Side-chain substitutions in a minibinder against a Rieske domain-containing protein

The target is a Rieske domain-containing protein from Sphingobacteriaceae.

Target sequence: MKKLIFSLFAIFCFINLSCSKDDIDRVPDVPVNYSASLSFQLPKLNQTGGVEVVNNASVGVAGLVLYNSGNGILAYDRCSTVNPIQRNPVFQINQTPLVEDKVSGAYFNLSDGSASKAPATRPLKQYSVSINGDLLTVIN

Starting binder sequence: DDEDEEIMRILVRLIKIVQRLIAKASGGLKRRYKRLFNFLLSLFAYYHERYERRRRRRRRRQNQ

A model of the two together, with the target as the first chain:
């Protein structure tokens, strides 16, 4: 009886420690405070379907991908959700709202962030966007 | 392949047109255009993946 209770307690402790594995399997939640001029720094976002990339790994986890959906500007972390510990960035495929993780071959759709080709199953991590005049701000 | 590149170019043009239609539409019409948009994207993804596979095969032959 004592050995069984000890074994169950040890298993319970291992199960509780597995929360860190969920963090490894997900794009981590980091502070984001990025600001840019729509007219000077992000001119493609002035057109429906426009895509801008913030190629700066210090912003978010792996930079940002910004998209004009026609109903507003959406902001995503550029980090692929496939093996996010590797911080592989996504790349726009031609002039489409599809982006590709070139390491895994996964695709994502910027219109809603959804995974659109295996091995991706989780959407891109999305951030809040505010616009005040010419100033776009991305906050997490 | 030139045919796949031309199909992809046509699909990009169609996708851009449908994006503008989504921006102007409301209600059920907007939902229909979003379905068309996602269908065109899936076609583009198919041809893009096919194009990239052929490009990788050509590179391997050049490196041998």
């Amino acid at each position: 009886m004592k050995k069984l209770i000890f074994s169950l307690f040890a298993i319970f402790c291992f199960i509780n420690l597995s929360c860190s594995k969920d963090d490894i399997d997900r794009v981590p939640d980091v502070p984001v405070n990025y600001s840019a001029s729509l007219s000077f720094q992000l001119p493609k976002l002035n057109q429906t379907g426009g895509v801008e990339v913030v190629n700066n790994a210090s912003v978010g986890v792996a930079g940002l991908v910004l998209y004009n959906s026609g109903n507003g500007i959406l902001a995503y972390d550029r980090c692929s959700t496939v093996n996010p510990i590797q911080r592989n960035p996504v790349f726009q495929i031609n002039q489409t709202p599809l982006v590709e993780d070139k390491v895994s071959g996964a695709y994502f759709n910027l219109s809603d962030g959804s995974a659109s080709k295996a091995p991706a199953t989780r959407p891109l991590k999305q951030y809040s966007v505010s616009i005040n005049g010419d100033l776009l701000t991305v906050i997490n | 392949d030139d045919e796949d590149e031309e199909i992809m170019r046509i699909l990009v043009r169609l996708i851009k047109i449908v994006q503008r239609l989504i921006a102007k539409a409301s209600g059920g019409l907007k939902r229909r255009y979003k379905r068309l948009f996602n269908f065109l994207l899936s076609l583009f993804a198919y041809y893009h993946e096919r194009y990239e596979r052929r490009r990788r095969r050509r590179r391997r032959r050049q490196n041998q």

All structures and binding effects described here are computed, and none has been measured.

The first step changes binder glutamine 19 to glutamate, and predicted binding is improved. Both side chains, on the binder's first helix, hydrogen bond to target Tyr67. Elsewhere, binder Ala23 comes to rest against target Gly70, while binder Lys16 loses its hold on target Gln95. Glutamate adds a negative charge with little change in shape, but these contacts do not clearly explain the gain. The variant becomes the reference, the design against which the next substitution is judged.

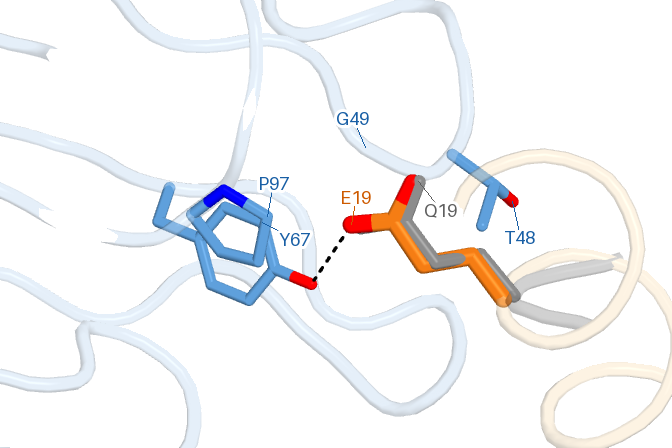
Binder glutamine 19 to glutamate near target Thr48, Gly49, Tyr67 and Pro97, with the old side chain in gray, the new one in orange and target residues in blue. These views use one predicted model apiece and draw its polar contacts as dashes; the discussion ignores those that don't recur across predictions.

Next, binder arginine 20 to serine leaves predicted binding unchanged. Long or short, this first-helix side chain only grazes target Thr48, which suggests that its length and charge matter little to the interface. The reference keeps Arg20.

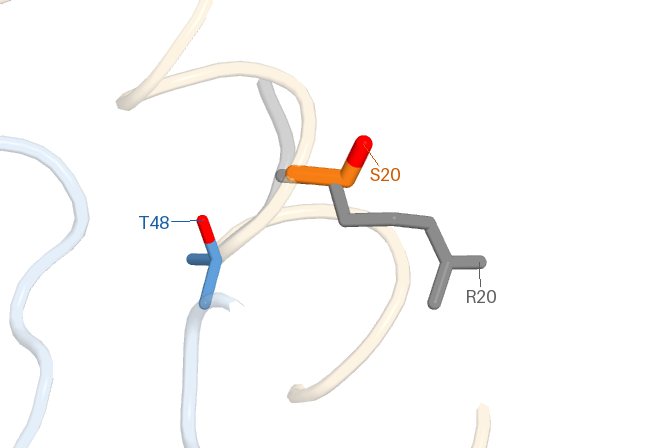
Binder arginine 20 to serine, beside target Thr48.

With binder isoleucine 22 to valine, the design comes out ahead in the prediction. Ile22, on the first helix, only brushes target Asn71, and the smaller valine makes no consistent contact. Around it, binder Glu19 settles against target Gly49 and Tyr67, and binder His48 gains a hydrogen bond to target Tyr107, while binder Phe37 leaves target Ser111. The benefit may be indirect, with one carbon fewer letting the helices seat differently. Val22 joins the reference.

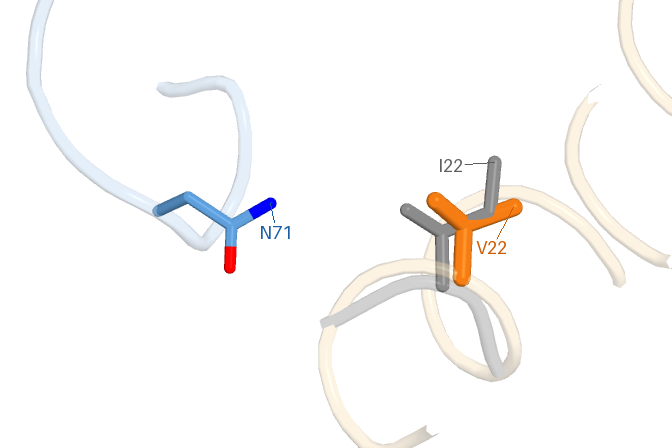
Binder isoleucine 22 to valine, near target Asn71.

Changing binder asparagine 38 to tyrosine makes no difference to predicted binding. On the second helix, Asn38 hydrogen bonds to target Asn109, whereas the longer tyrosine bonds to target Ser111. One polar link seems to stand in for the other, and Asn38 stays.

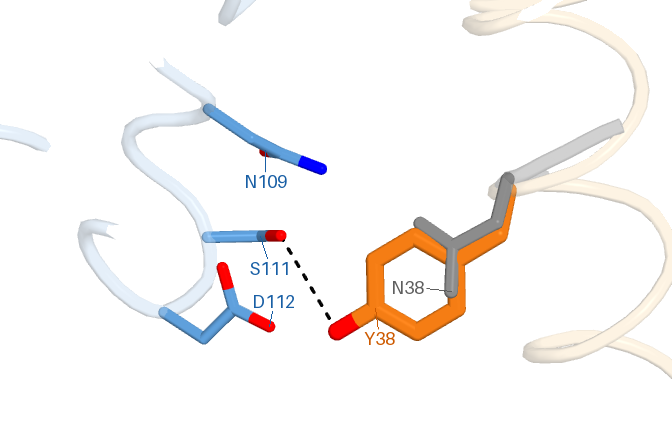
Binder asparagine 38 to tyrosine, with target Asn109, Ser111 and Asp112.

The following step pairs binder glutamate 19 to arginine with phenylalanine 37 to tyrosine, and it underperforms badly in silico. Arg19 lies against target Thr48 and Gly49 but lacks glutamate's hydrogen bond to Tyr67. On the second helix, Phe37 rests on target Pro97, while Tyr37 only skims Pro97 and Tyr67. Binder Lys16 regains a hydrogen bond to target Gln95, but binder Ala23, Lys30 and Asn38 lose their links to target Gly70, Asn71 and Asn109, respectively. The reversed charge, the added hydroxyl or both could be responsible. Neither substitution is kept.

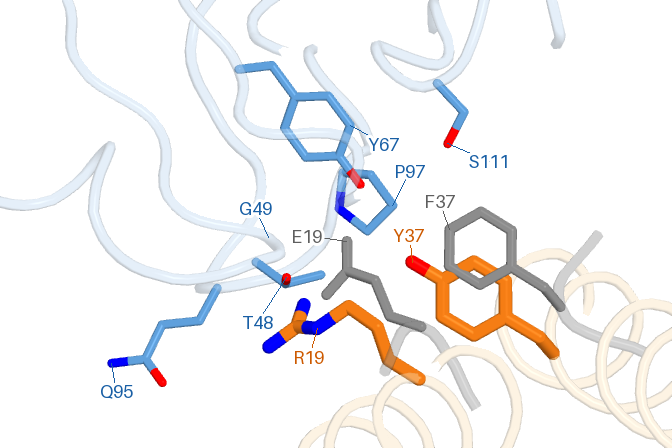
Binder glutamate 19 to arginine and phenylalanine 37 to tyrosine, among target residues including Thr48, Gly49, Tyr67 and Pro97.

After binder leucine 41 to phenylalanine, predicted binding is sharply reduced. Leu41, on the second helix, fits against the nonpolar side chains of target Pro97 and Leu98. With phenylalanine, the variant cannot be placed reliably on the target, so there are no new contacts to compare. A rigid, larger ring probably does not fit the space that leucine fills, even though both are hydrophobic. Leu41 remains.

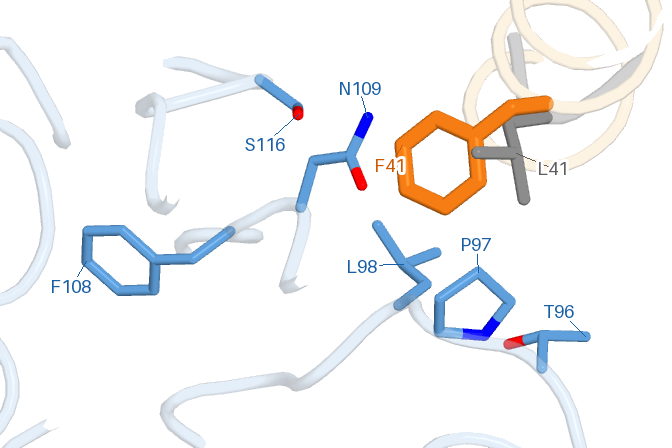
Binder leucine 41 to phenylalanine, surrounded by target residues including Thr96, Pro97, Leu98 and Phe108.

Binder arginine 20 to lysine comes out level in the prediction. Lysine keeps the positive charge and leans more fully on target Thr48, to no evident advantage. Together with the serine result, this suggests a tolerant position at the rim of the interface. The reference is unchanged.

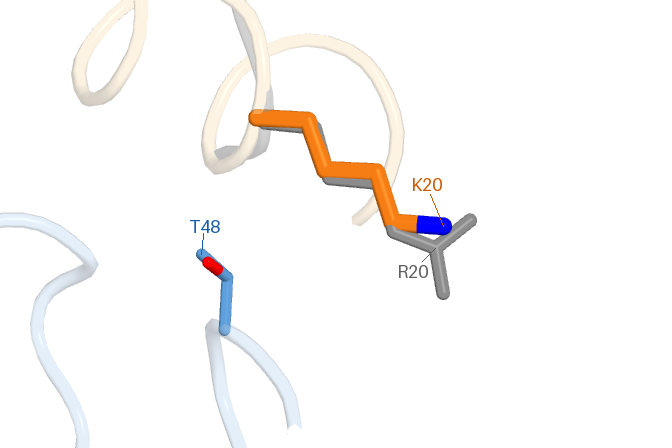
Binder arginine 20 to lysine, next to target Thr48.

The next step combines binder phenylalanine 37 to isoleucine with glutamate 49 to aspartate, and it outperforms the reference in silico. Ile37 gives up phenylalanine's contact with target Pro97 and finds no lasting replacement. Further along the second helix, Glu49 lies against target Lys117. Asp49 keeps that contact, forms a salt bridge with the lysine, and also meets target Tyr107 through packing and a backbone hydrogen bond. Binder Val22 now reaches target Thr48, and binder Lys30 engages target Gly70 and Asn71, while binder Glu19 and Ala23 part from target Tyr67 and Gly70, respectively. The shorter acid may allow a closer approach, but the credit cannot be divided between the substitutions. Both are carried forward.

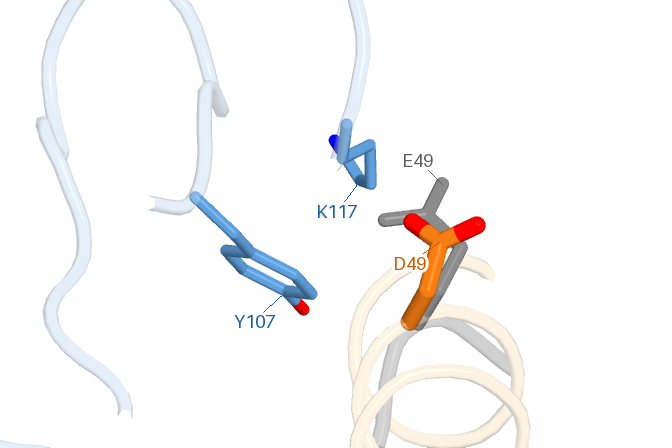
Binder glutamate 49 to aspartate, with target Tyr107 and Lys117.

When binder glutamate 19 to glutamine is tried on this reference, predicted binding is unchanged. Either residue sits against target Thr48 and Gly49, and binder Lys16 merely trades its hydrogen bond with the backbone of target Gln95 for another with the same residue. The earlier advantage of glutamate thus seems to depend on context, perhaps because position 19 no longer bonds to target Tyr67. Glu19 stays.

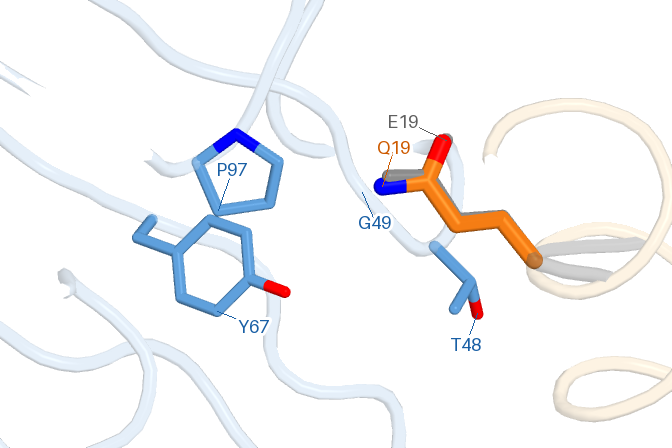
Binder glutamate 19 to glutamine, near target Thr48, Gly49, Tyr67 and Pro97.

Binder alanine 45 to methionine comes out behind in the prediction. The methyl group of Ala45, on the second helix, sits against target Tyr107. Methionine extends to target Leu98 and Ser116 as well, and binder Leu41 picks up target Thr96. However, binder Asp49, one turn away, loses its backbone hydrogen bond to Tyr107 and its packing with target Tyr107 and Lys117. The extra bulk likely props the helix away from the surface, costing more than it adds. Ala45 is retained.

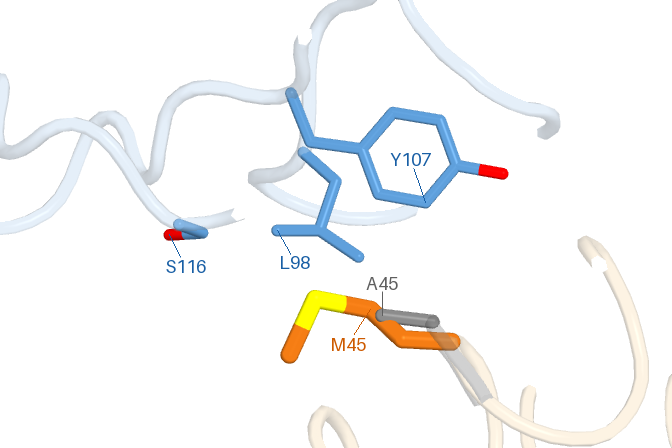
Binder alanine 45 to methionine, with target Leu98, Tyr107 and Ser116.

For binder lysine 16 to arginine, predicted binding holds steady. Each of these long, basic side chains reaches from the first helix to lie along target Gln95 and hydrogen bond to its backbone. They appear interchangeable here, and the reference keeps Lys16.

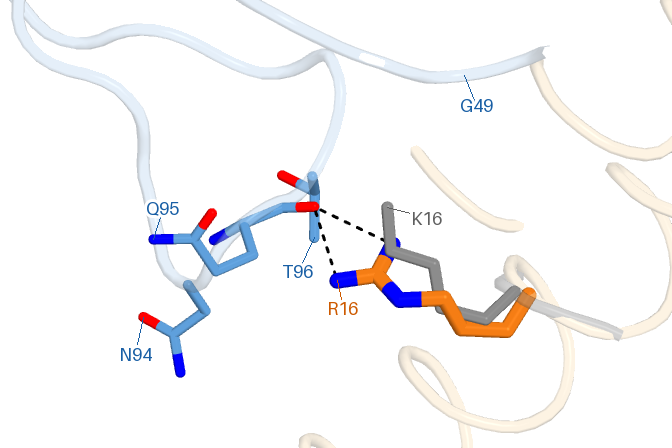
Binder lysine 16 to arginine, near target Gly49, Asn94, Gln95 and Thr96.

Changing binder phenylalanine 44 to lysine greatly reduces predicted binding. From the second helix, the Phe44 ring covers target Ile93, Asn94, Thr96 and Leu98. The lysine variant yields no trustworthy arrangement of the complex. A plausible reason is that a slender, charged side chain cannot replace the broad nonpolar face of the ring, and would be costly to bury beside isoleucine and leucine. Phe44 stays.

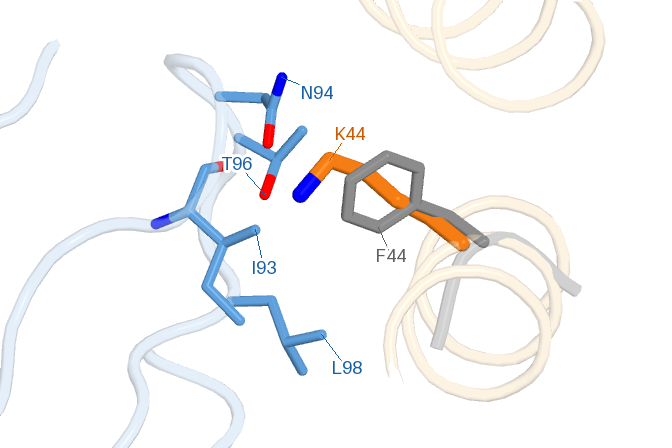
Binder phenylalanine 44 to lysine, with the variant laid onto the reference's pose beside target Ile93, Asn94, Thr96 and Leu98.

Another step makes binder valine 22 to isoleucine together with aspartate 49 to glutamate, and the design falls far behind in the prediction. Ile22 touches target Thr48 just as valine does. Glu49 still lies against target Lys117 but loses the salt bridge and all contact with target Tyr107. Binder Lys30 and Lys34 also lose interactions with target Asn71. Each substitution adds back a single carbon, and the result fits a preference for the shorter side chains without showing which matters more. Val22 and Asp49 remain.

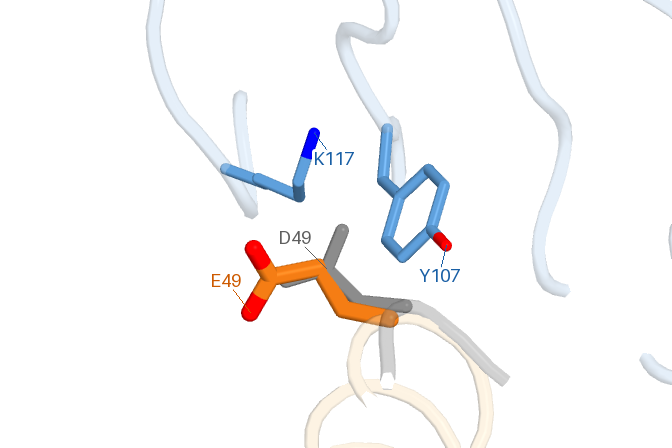
Binder aspartate 49 to glutamate, with target Tyr107 and Lys117.

Binder glutamate 6 to methionine performs like the reference in silico. Neither residue, early in the first helix, keeps any regular contact with the target, which probably explains why removing the charge has no effect. Glu6 is kept.

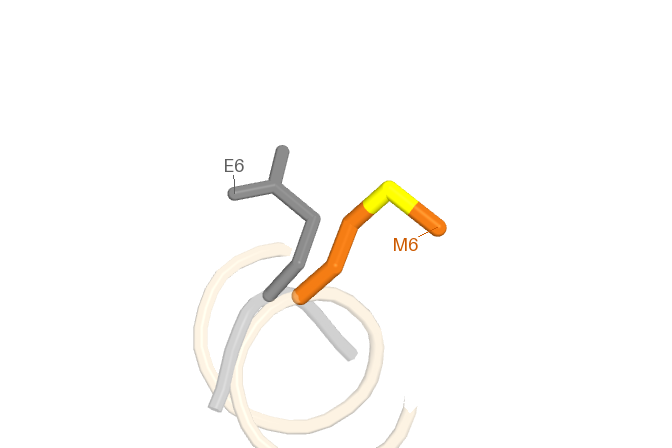
Binder glutamate 6 to methionine, with no target residue close enough to be drawn.

With binder lysine 34 to methionine, predicted binding is essentially unchanged. Lys34, on the second helix, hydrogen bonds to target Asn71 and to the backbone of target Ser69. Methionine cannot donate those bonds and simply rests against Asn71. Binder Lys30 loses its packing with Asn71, while binder Ala45 gains contact with target Leu98. The new packing may offset the lost bonds, which could be worth little if exposed to water. Lys34 stays.

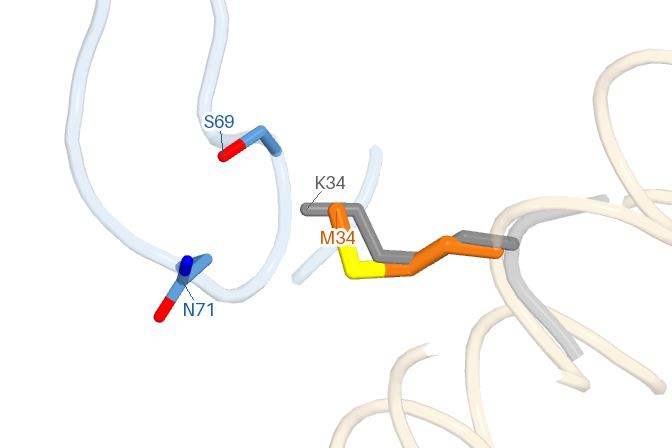
Binder lysine 34 to methionine, beside target Ser69 and Asn71.

Binder valine 12 to threonine comes out even in the prediction. Val12, on the first helix, makes only glancing contact with target Asn94 and Thr96. The similarly shaped threonine hydrogen bonds to Asn94 and sits against Thr96, but the new bond may only repay the cost of taking its hydroxyl out of water. The reference keeps Val12.

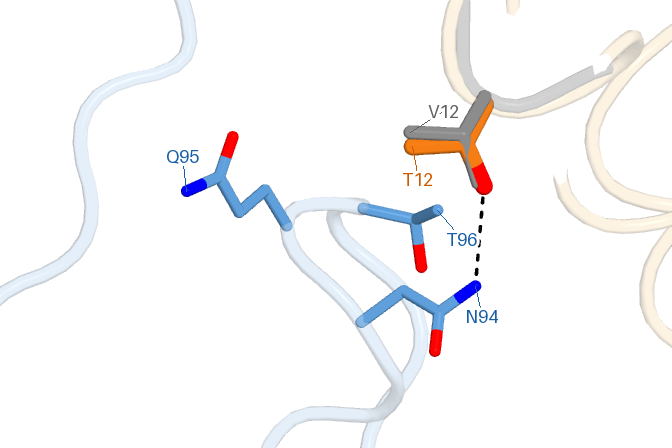
Binder valine 12 to threonine, near target Asn94, Gln95 and Thr96.

The best design overall carries glutamine 19 to glutamate, isoleucine 22 to valine, phenylalanine 37 to isoleucine and glutamate 49 to aspartate. Its predicted binding is greatly improved over the start, and its interface is modelled with confidence.

Final binder sequence: DDEDEEIMRILVRLIKIVERLVAKASGGLKRRYKRLINFLLSLFAYYHDRYERRRRRRRRRQNQ

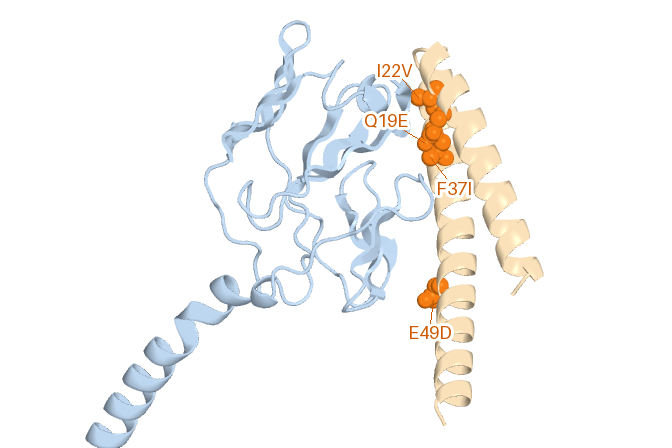
The whole final complex, with the target in pale blue, the binder in pale orange and the side chains that differ from the start as orange spheres.

Against this target, the predictions favor a closely fitted second helix. Binder position 41 suits leucine against target Pro97 and Leu98, and position 44 suits a broad nonpolar ring over target Ile93, Asn94, Thr96 and Leu98. Beside target Tyr107, they favor a small alanine at binder position 45 and, on evidence from paired substitutions, a short acid at 49 that also reaches target Lys117. Binder His48 contacts target Ile93 and Tyr107, and binder Lys30 holds target Gly70 and Asn71, though neither is varied.

On the first helix, the predictions favor a compact valine at binder position 22, glutamate or glutamine at 19 against target Thr48 and Gly49, and lysine or arginine at 16 for target Gln95. Binder positions 6, 12, 20, 34 and 38 tolerate the alternatives tried, without predicted gain. The predictions argue against extra bulk at 41 or 45, lysine at 44, lengthening 22 and 49 together, and combining Arg19 with Tyr37.